Designing a nanobody against Weissella YdaF

The site on YdaF, a protein from Weissella, poses a problem of mixed chemistry. Tyrosines and prolines offer surfaces to pack against, but they lie among acidic and basic side chains that are costly to bury without a partner. A binder has to accommodate both across helices, strands and loops.

Target sequence: MGELKTRLANLTQFESERLVMRHAVETDAADMYELFHDPEVTRWIHVPVPESVAETLEYSIRRYHLADPLGKYVLIEKASGKMIGSIDIRLTEKNASAETGYVLNHDYWGAGYMTEALKAVIRVGFEQLGLHRIESYHAPANAASGRVMQRAGMTYEGRLRDYERLPNGTFVDSNVYSILKTEYDH

Starting nanobody: QVQLVESGGGLVQPGGSLRLSCAASGFTFSDYYMYWVRQAPGKGPEWLSHMSPDGKFTKYTDSVKGRFTISRDNAKNTLYLQMNSLKPDDTAVYYCVAVSIFGYGDDYWGQGTQVTVSS

Predicted complex (target, then binder):
């Protein structure tokens, strides 16, 4: 097919009321370091956490975001211009589906930003990309992430036992939420 | 046919030293964070240390800091763990893990090597 991937590649920016979702640039490094330097943010993240702005620039921005920008966005708060989080769209083209994951700067929790961003991804995923299904996963103990998915209109599908083996060797469950195009249209 | 093969384990007395090796093949070793993880009998797995792809950044858990040293040789596709001042509590199976920077793909695990610290 390739058509879905092409549409995603053309989706270089999109917006919500308070946020711009765009691809990362090198000058995001300081804000991105701030985002990941908070233990409350990183307790649910299973990749190595950068220990400096320089490590963030090299591995999070250059080797991850810039090396393959497809479906990878940072959240820019319109009012301040600050990068306050990230959200992604990872395609399964044969199924016309995508998985989305997200993270938000701890100082910006509790103000509806993550729900707003997730709703924007759902909107562009169905309206611009032509997806059939969008899904997301969260650790059962991360109840706040589950509430974000519920508020965005997603449906709980179940708890997958020992679904993920973390790099530290721990096996963890994942809760699965999804939304279908047919549900979105109503 | 990704492989991670640990070696260098064995029986050692308290206070002794061992150097573990992890030979990698079947993937681009220099693109991965590399981890050492151990699992003692009857306990959950414990992360010990990791090192960035180019070797510039390292981190250790408190219980091994100052006693263990992680290193890598990207030309030889090999990860190392120098373990000094070994204690009975260090008895475990030691695993190397290649960790995808992005968490979406495959992390690769070795089969482990046994380290036994006993007088």
């Amino acid at each position: 097919m390739g058509e879905l991937k092409t549409r995603l590649a053309n989706l270089t920016q999109f917006e919500s009321e308070r946020l711009v979702m765009r691809h990362a640039v090198e000058t995001d490094a300081a804000d991105m370091y701030e985002l990941f330097h908070d233990p409350e943010v990183t307790r649910w993240i299973h990749v190595p956490v950068p220990e400096s702005v320089a490590e963030t620039l090299e591995y999070s921005i250059r080797r991850y975001h810039l090396a393959d920008p497809l479906g990878k966005y940072v959240l820019i708060e319109k009012a301040s211009g600050k990068m306050i989080g990230s959200i992604d769209i990872r395609l399964t083209e044969k199924n016309a589906s995508a998985e989305t994951g997200y993270v938000l700067n701890h100082d910006y929790w509790g103000a509806g930003y993550m729900t707003e961003a997730l709703k924007a991804v759902i909107r562009v995923g169905f309206e611009q990309l032509g997806l059939h299904r969008i899904e997301s996963y969260h650790a059962p103990a991360n109840a706040a992430s589950g509430r974000v998915m519920q508020r965005a209109g997603m449906t709980y599908e179940g708890r997958l036992r020992d679904y993920e083996r973390l790099p530290n060797g721990t096996f963890v469950d994942s809760n699965v939420y999804s939304i279908l195009k047919t549900e979105y249209d109503h | 046919q990704v492989q991670l093969v640990e070696s260098g384990g064995g029986l050692v007395q308290p206070g002794g030293s061992l150097r573990l090796s992890c030979a990698a093949s079947g993937f681009t070793f220099s693109d991965y964070y590399m981890y050492w993880v151990r699992q003692a009998p009857g306990k959950g797995p414990e992360w010990l240390s990791h090192m960035s792809p180019d070797g510039k950044f390292t981190k250790y858990t408190d219980s091994v800091k100052g006693r263990f040293t992680i290193s890598r040789d990207n030309a030889k596709n090999t990860l190392y763990l120098q373990m000094n001042s070994l204690k009975p509590d260090d008895t475990a199976v030691y695993y190397c893990v290649a960790v995808s920077i992005f968490g979406y793909g495959d992390d690769y695990w070795g089969q482990g090597t046994q380290v036994t610290v006993s007088s």

Residues are numbered sequentially along each chain, without an antibody numbering scheme. All structures and outcomes here are computational predictions, untested by experiment.

At the start, the binder's CDR1 and CDR2 loops meet target P48, E55 and Y59, CDR3 reaches target Y64, and the framework rests against target R165 to G169. Each mutant is built from, and compared with, the best design so far, called the parent.

1. If D31N/F102R were made, would predicted binding suffer? No, it would improve. In CDR3, R102 keeps the phenylalanine's packing on target Y64 and adds a backbone hydrogen bond to it. Position 31, in CDR1, has no steady contact before or after, while binder S52 gains a hydrogen bond to target Y59. Both replacements make the binder more positive, which may suit the site's acidic residues, but neither can be credited alone. Both are carried forward.

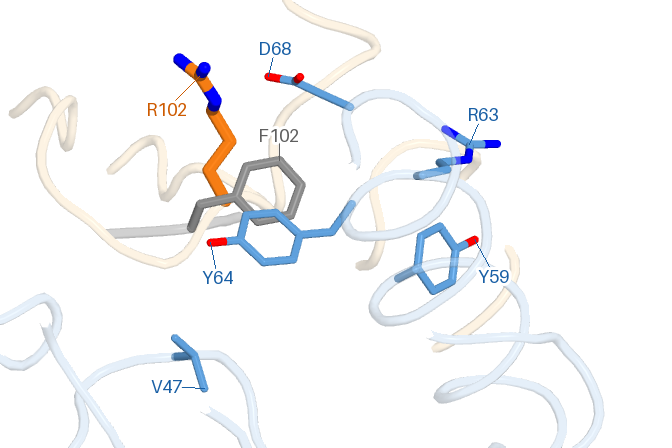
F102R near target Y59, R63 and Y64, with the old side chain gray, the new one orange and target residues blue. In every panel, a dashed line is a polar contact in that particular model; some don't hold up in repeat predictions, and the text doesn't count them.

2. In the model, does Y33R tighten or loosen the complex? It loosens it greatly. The parent's Y33, in CDR1, packs on target P48 and Y59 and hydrogen-bonds to E55. With arginine there, no reliable binding arrangement emerges. The flat ring probably supplies a fit that a flexible, charged chain cannot.

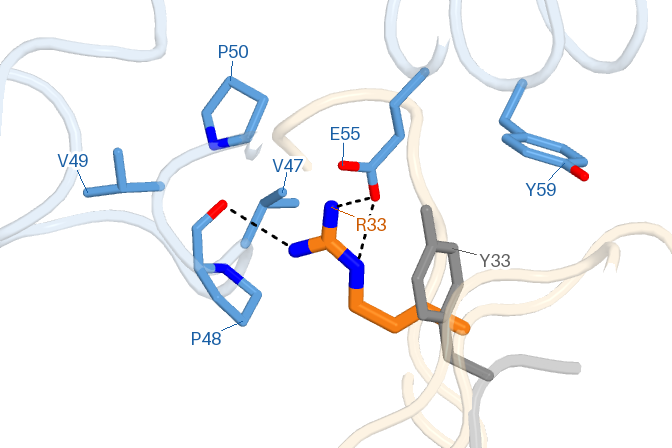
Y33R near target P48, E55 and Y59.

3. Is the Y104I mutant predicted to bind better than the parent? No, it is predicted to be poorer. Y104, in CDR3, packs on target Y64, D88 and R90 and hydrogen-bonds to D88, whereas isoleucine only brushes H46 and Y64. A shorter side chain with no polar tip seems ill suited to these charged surroundings.

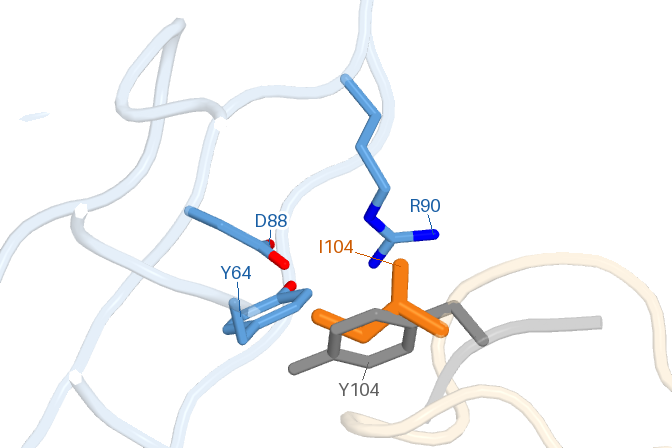
Y104I near target Y64, D88 and R90.

4. Does D107A do anything to predicted binding? Yes, it weakens it. This CDR3 aspartate only grazes target R165 and P167, and alanine still grazes R165. Binder V37, in the framework, loses its packing on target N168. Such faint direct contacts explain little, though the aspartate might help position the loop.

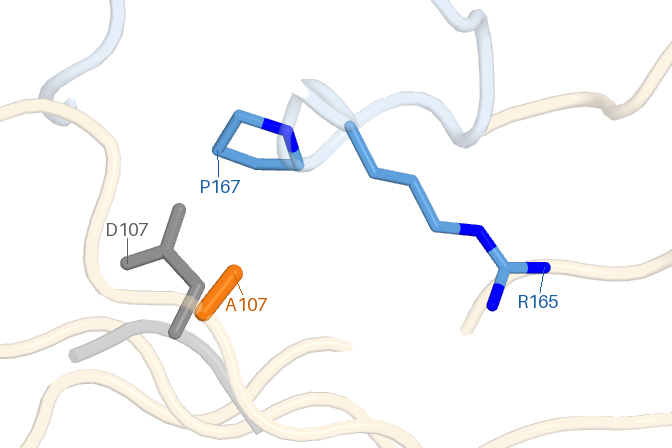
D107A near target R165 and P167.

5. Would F57L cost the binder any predicted affinity? No, the prediction improves greatly, and L57 joins the parent. In CDR2, phenylalanine packs on target E55 and Y59, while leucine keeps only E55 in this model. Elsewhere, binder N31 gains packing and a hydrogen bond at target R63, and binder H50 meets target P48, although the salt bridge from binder D54 to target R63 goes. The smaller side chain may let the neighbouring loops settle better against the target helix.

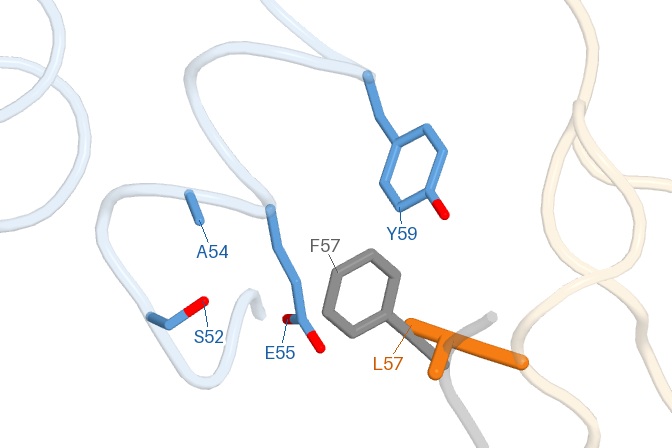
F57L near target E55 and Y59.

6. Does I101Y/G103L make the modelled complex tighter or looser? It makes it looser. In CDR3, I101 packs on target V47, S60 and Y64, while tyrosine shifts to Y59, R63 and Y64. Leucine at 103 packs on target I45 and Y64 but gives up glycine's backbone hydrogen bond with target H46. The added bulk may displace the loop, though either replacement could be responsible.

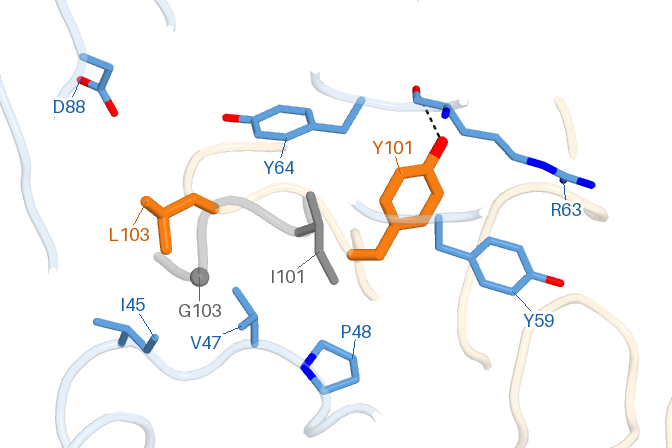
I101Y/G103L near target I45, V47, Y59, R63 and Y64.

7. Does the model rate D54S a better binder than the parent? No, it rates it far poorer. D54, in CDR2, packs on and hydrogen-bonds to target Y59, while lying close to the like charge of target E58. Serine removes that repulsion and keeps the hydrogen bond, but loses the packing. Binder Y33 and S52 also lose contacts with target Y59, suggesting that the aspartate supports a whole cluster around this ring.

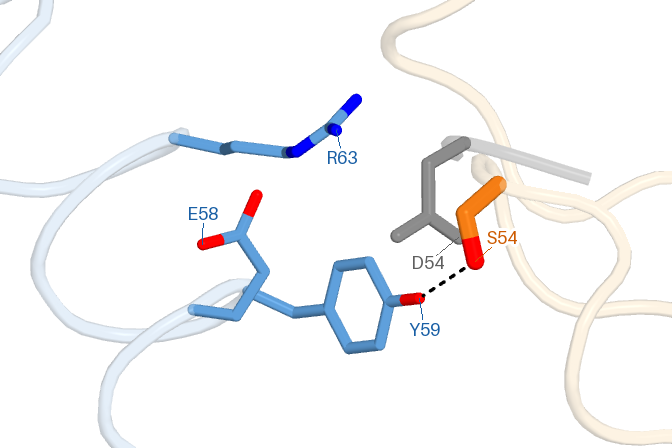
D54S near target E58, Y59 and R63.

8. Does D106S have any effect on computed binding? Yes, it weakens it. D106, in CDR3, forms a salt bridge with target R90, whereas serine finds no steady partner. Binder R102 also loses the salt bridges it makes in this parent with target D88 and E99. Binder Y104 gains contacts, but apparently too little to make up for the disrupted charge network.

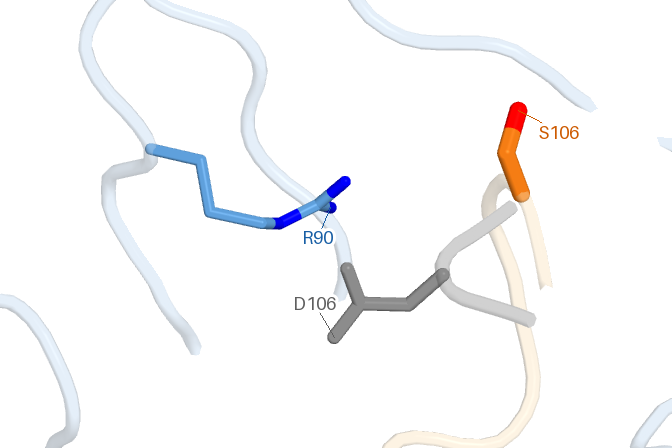
D106S near target R90.

9. With Y104R, would binding be expected to suffer? No, it is expected to improve, and R104 is carried forward. In this parent, Y104 packs on target E164. Arginine keeps that contact and reaches target Y137, while binder S100 gains packing on target Y64. Unlike isoleucine, arginine offers length and a polar end, which plausibly suit this aromatic and acidic patch, although it forms no salt bridge in the model.

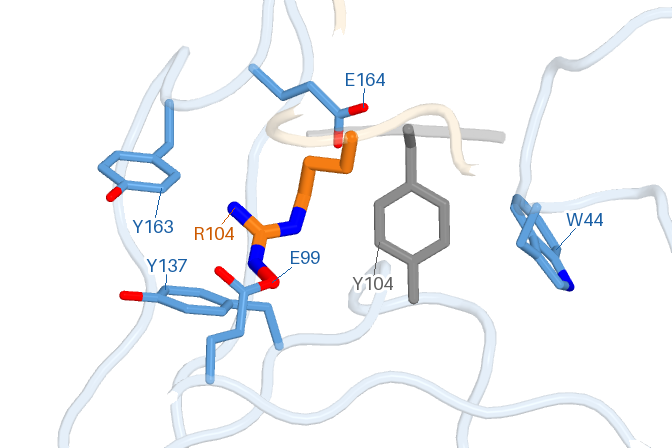
Y104R near target E99, Y137 and E164.

10. Is the predicted complex tightened or loosened by V99L/R102K? It is loosened sharply. In CDR3, leucine keeps valine's packing on target P167 and adds H46. R102 packs on target Y64 and R90 and, despite R90's like charge, forms salt bridges with D88 and E99. Lysine retains only Y64. Arginine's broad, forked tip may matter beyond its charge, but V99L could also contribute to the loss.

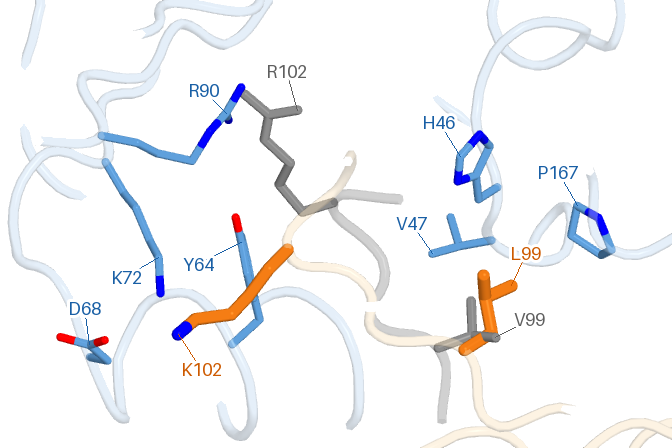
V99L/R102K near target H46, Y64, R90 and P167.

11. Would Y33M/R104L be a better binder than the parent, by prediction? No, it would be a far poorer one. Methionine in CDR1 keeps the tyrosine's packing on target P48 but loses Y59. Leucine in CDR3 leaves target Y137 and E164 and only skims Y64, D88 and R90. Both changes echo earlier losses at these positions, but their shares cannot be separated.

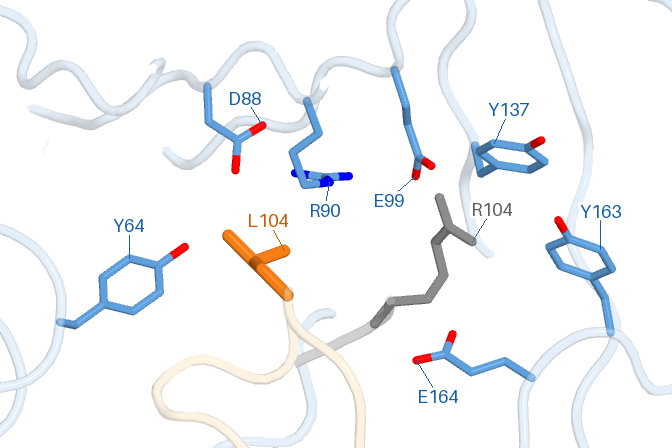
R104L near target Y64, D88, R90, Y137 and E164.

12. Does Y33N change predicted binding at all? Yes, it weakens it severely. Where the tyrosine packs on target P48 and Y59, asparagine leaves the model unable to place the binder with confidence. Together with the arginine and methionine mutants, this suggests that the position needs a broad ring able to touch both residues.

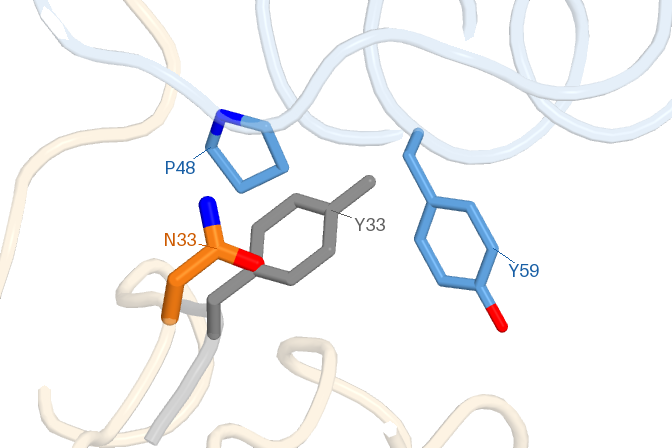
Y33N near target P48 and Y59.

13. If G105L were made, would modelled binding suffer? Yes, badly. The backbone of G105, in CDR3, hydrogen-bonds to target R90. Leucine loses that bond and makes only a glancing contact with target Y163, while binder S100 comes off target Y64. Glycine probably permits a bend or close approach that a bulky side chain prevents.

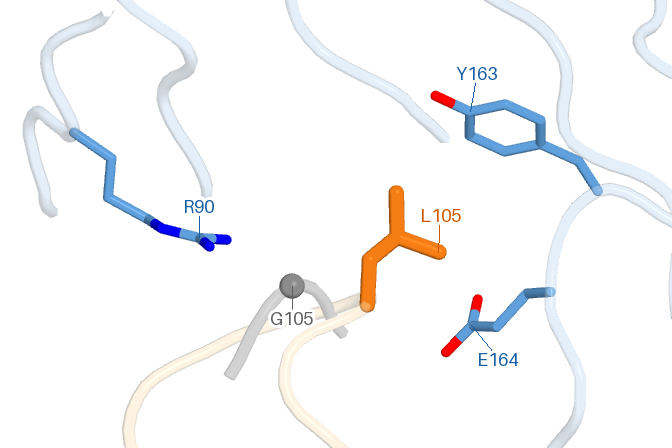
G105L near target R90, Y163 and E164.

14. Does N31W tighten or loosen the computed complex? It loosens it greatly. N31, in CDR1, packs on target R63. Tryptophan can stack on arginine in principle, but here it hardly reaches it. CDR3 also loses contacts with target Y64, R90 and E99, hinting that the large ring shifts the binder's overall position.

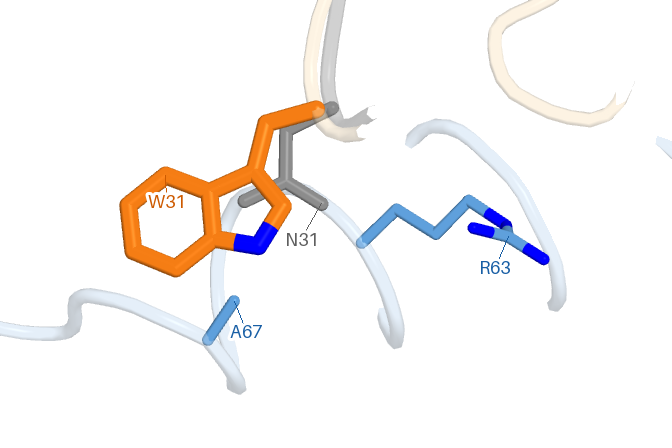
N31W near target R63 and A67.

15. Is D107Q a better binder than the parent in the model? No, it comes out far poorer. Glutamine packs on target P167, which the aspartate only grazes. However, binder R102 loses its salt bridge to target E99, and binder G105 its hydrogen bond to target R90. Alanine and glutamine both remove the negative charge and both fare worse, so that charge may help organize CDR3.

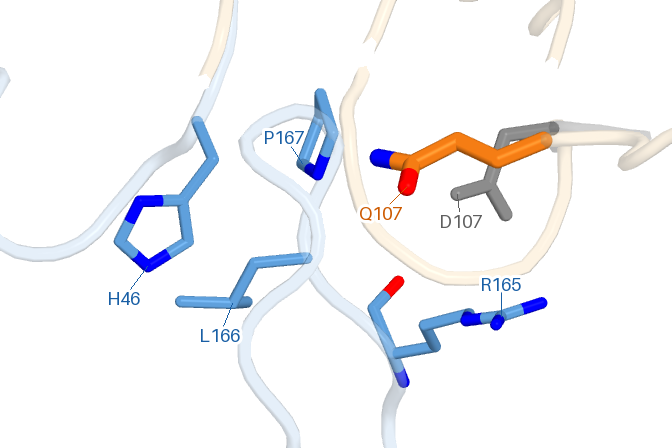
D107Q near target R165 and P167.

The best design overall is D31N/F57L/F102R/Y104R. It is predicted to bind far better than the starting nanobody, with a confidently modelled interface.

Final sequence: QVQLVESGGGLVQPGGSLRLSCAASGFTFSNYYMYWVRQAPGKGPEWLSHMSPDGKLTKYTDSVKGRFTISRDNAKNTLYLQMNSLKPDDTAVYYCVAVSIRGRGDDYWGQGTQVTVSS

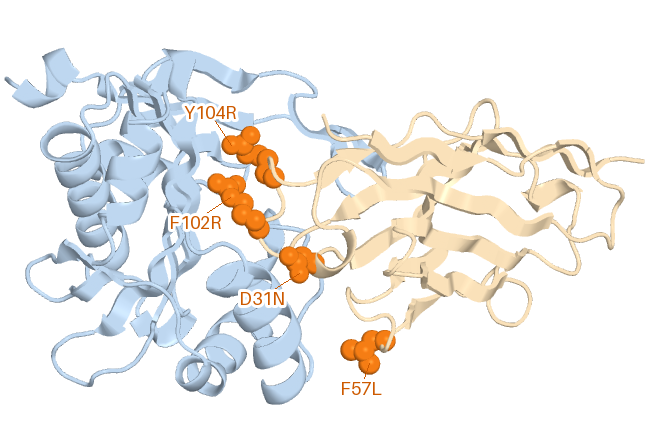
The whole final complex, with the target pale blue, the binder pale orange and side chains that differ from the start as orange spheres.

What, then, does this target want from a binder? Around target P48, Y59 and R63, the predictions favor tyrosine at binder position 33, aspartate at 54, leucine over phenylalanine at 57, and asparagine over tryptophan at 31. In CDR3 they favor arginine at 104, against target Y137 and E164. They also support arginine at 102, bridging target D88 and E99, although that position was only changed alongside others. Binder I101 packs on target S60 and Y64, while Y35, V37, P45, W47, V99 and W109 hold the target's R165 to T170 segment.

The predictions argue against losing the ring at 33, placing branched hydrophobic residues at 104, or adding bulk at G105 and, less certainly, at I101 and G103. They also favor keeping D106 and D107, even though neither has a firm target contact in the final model.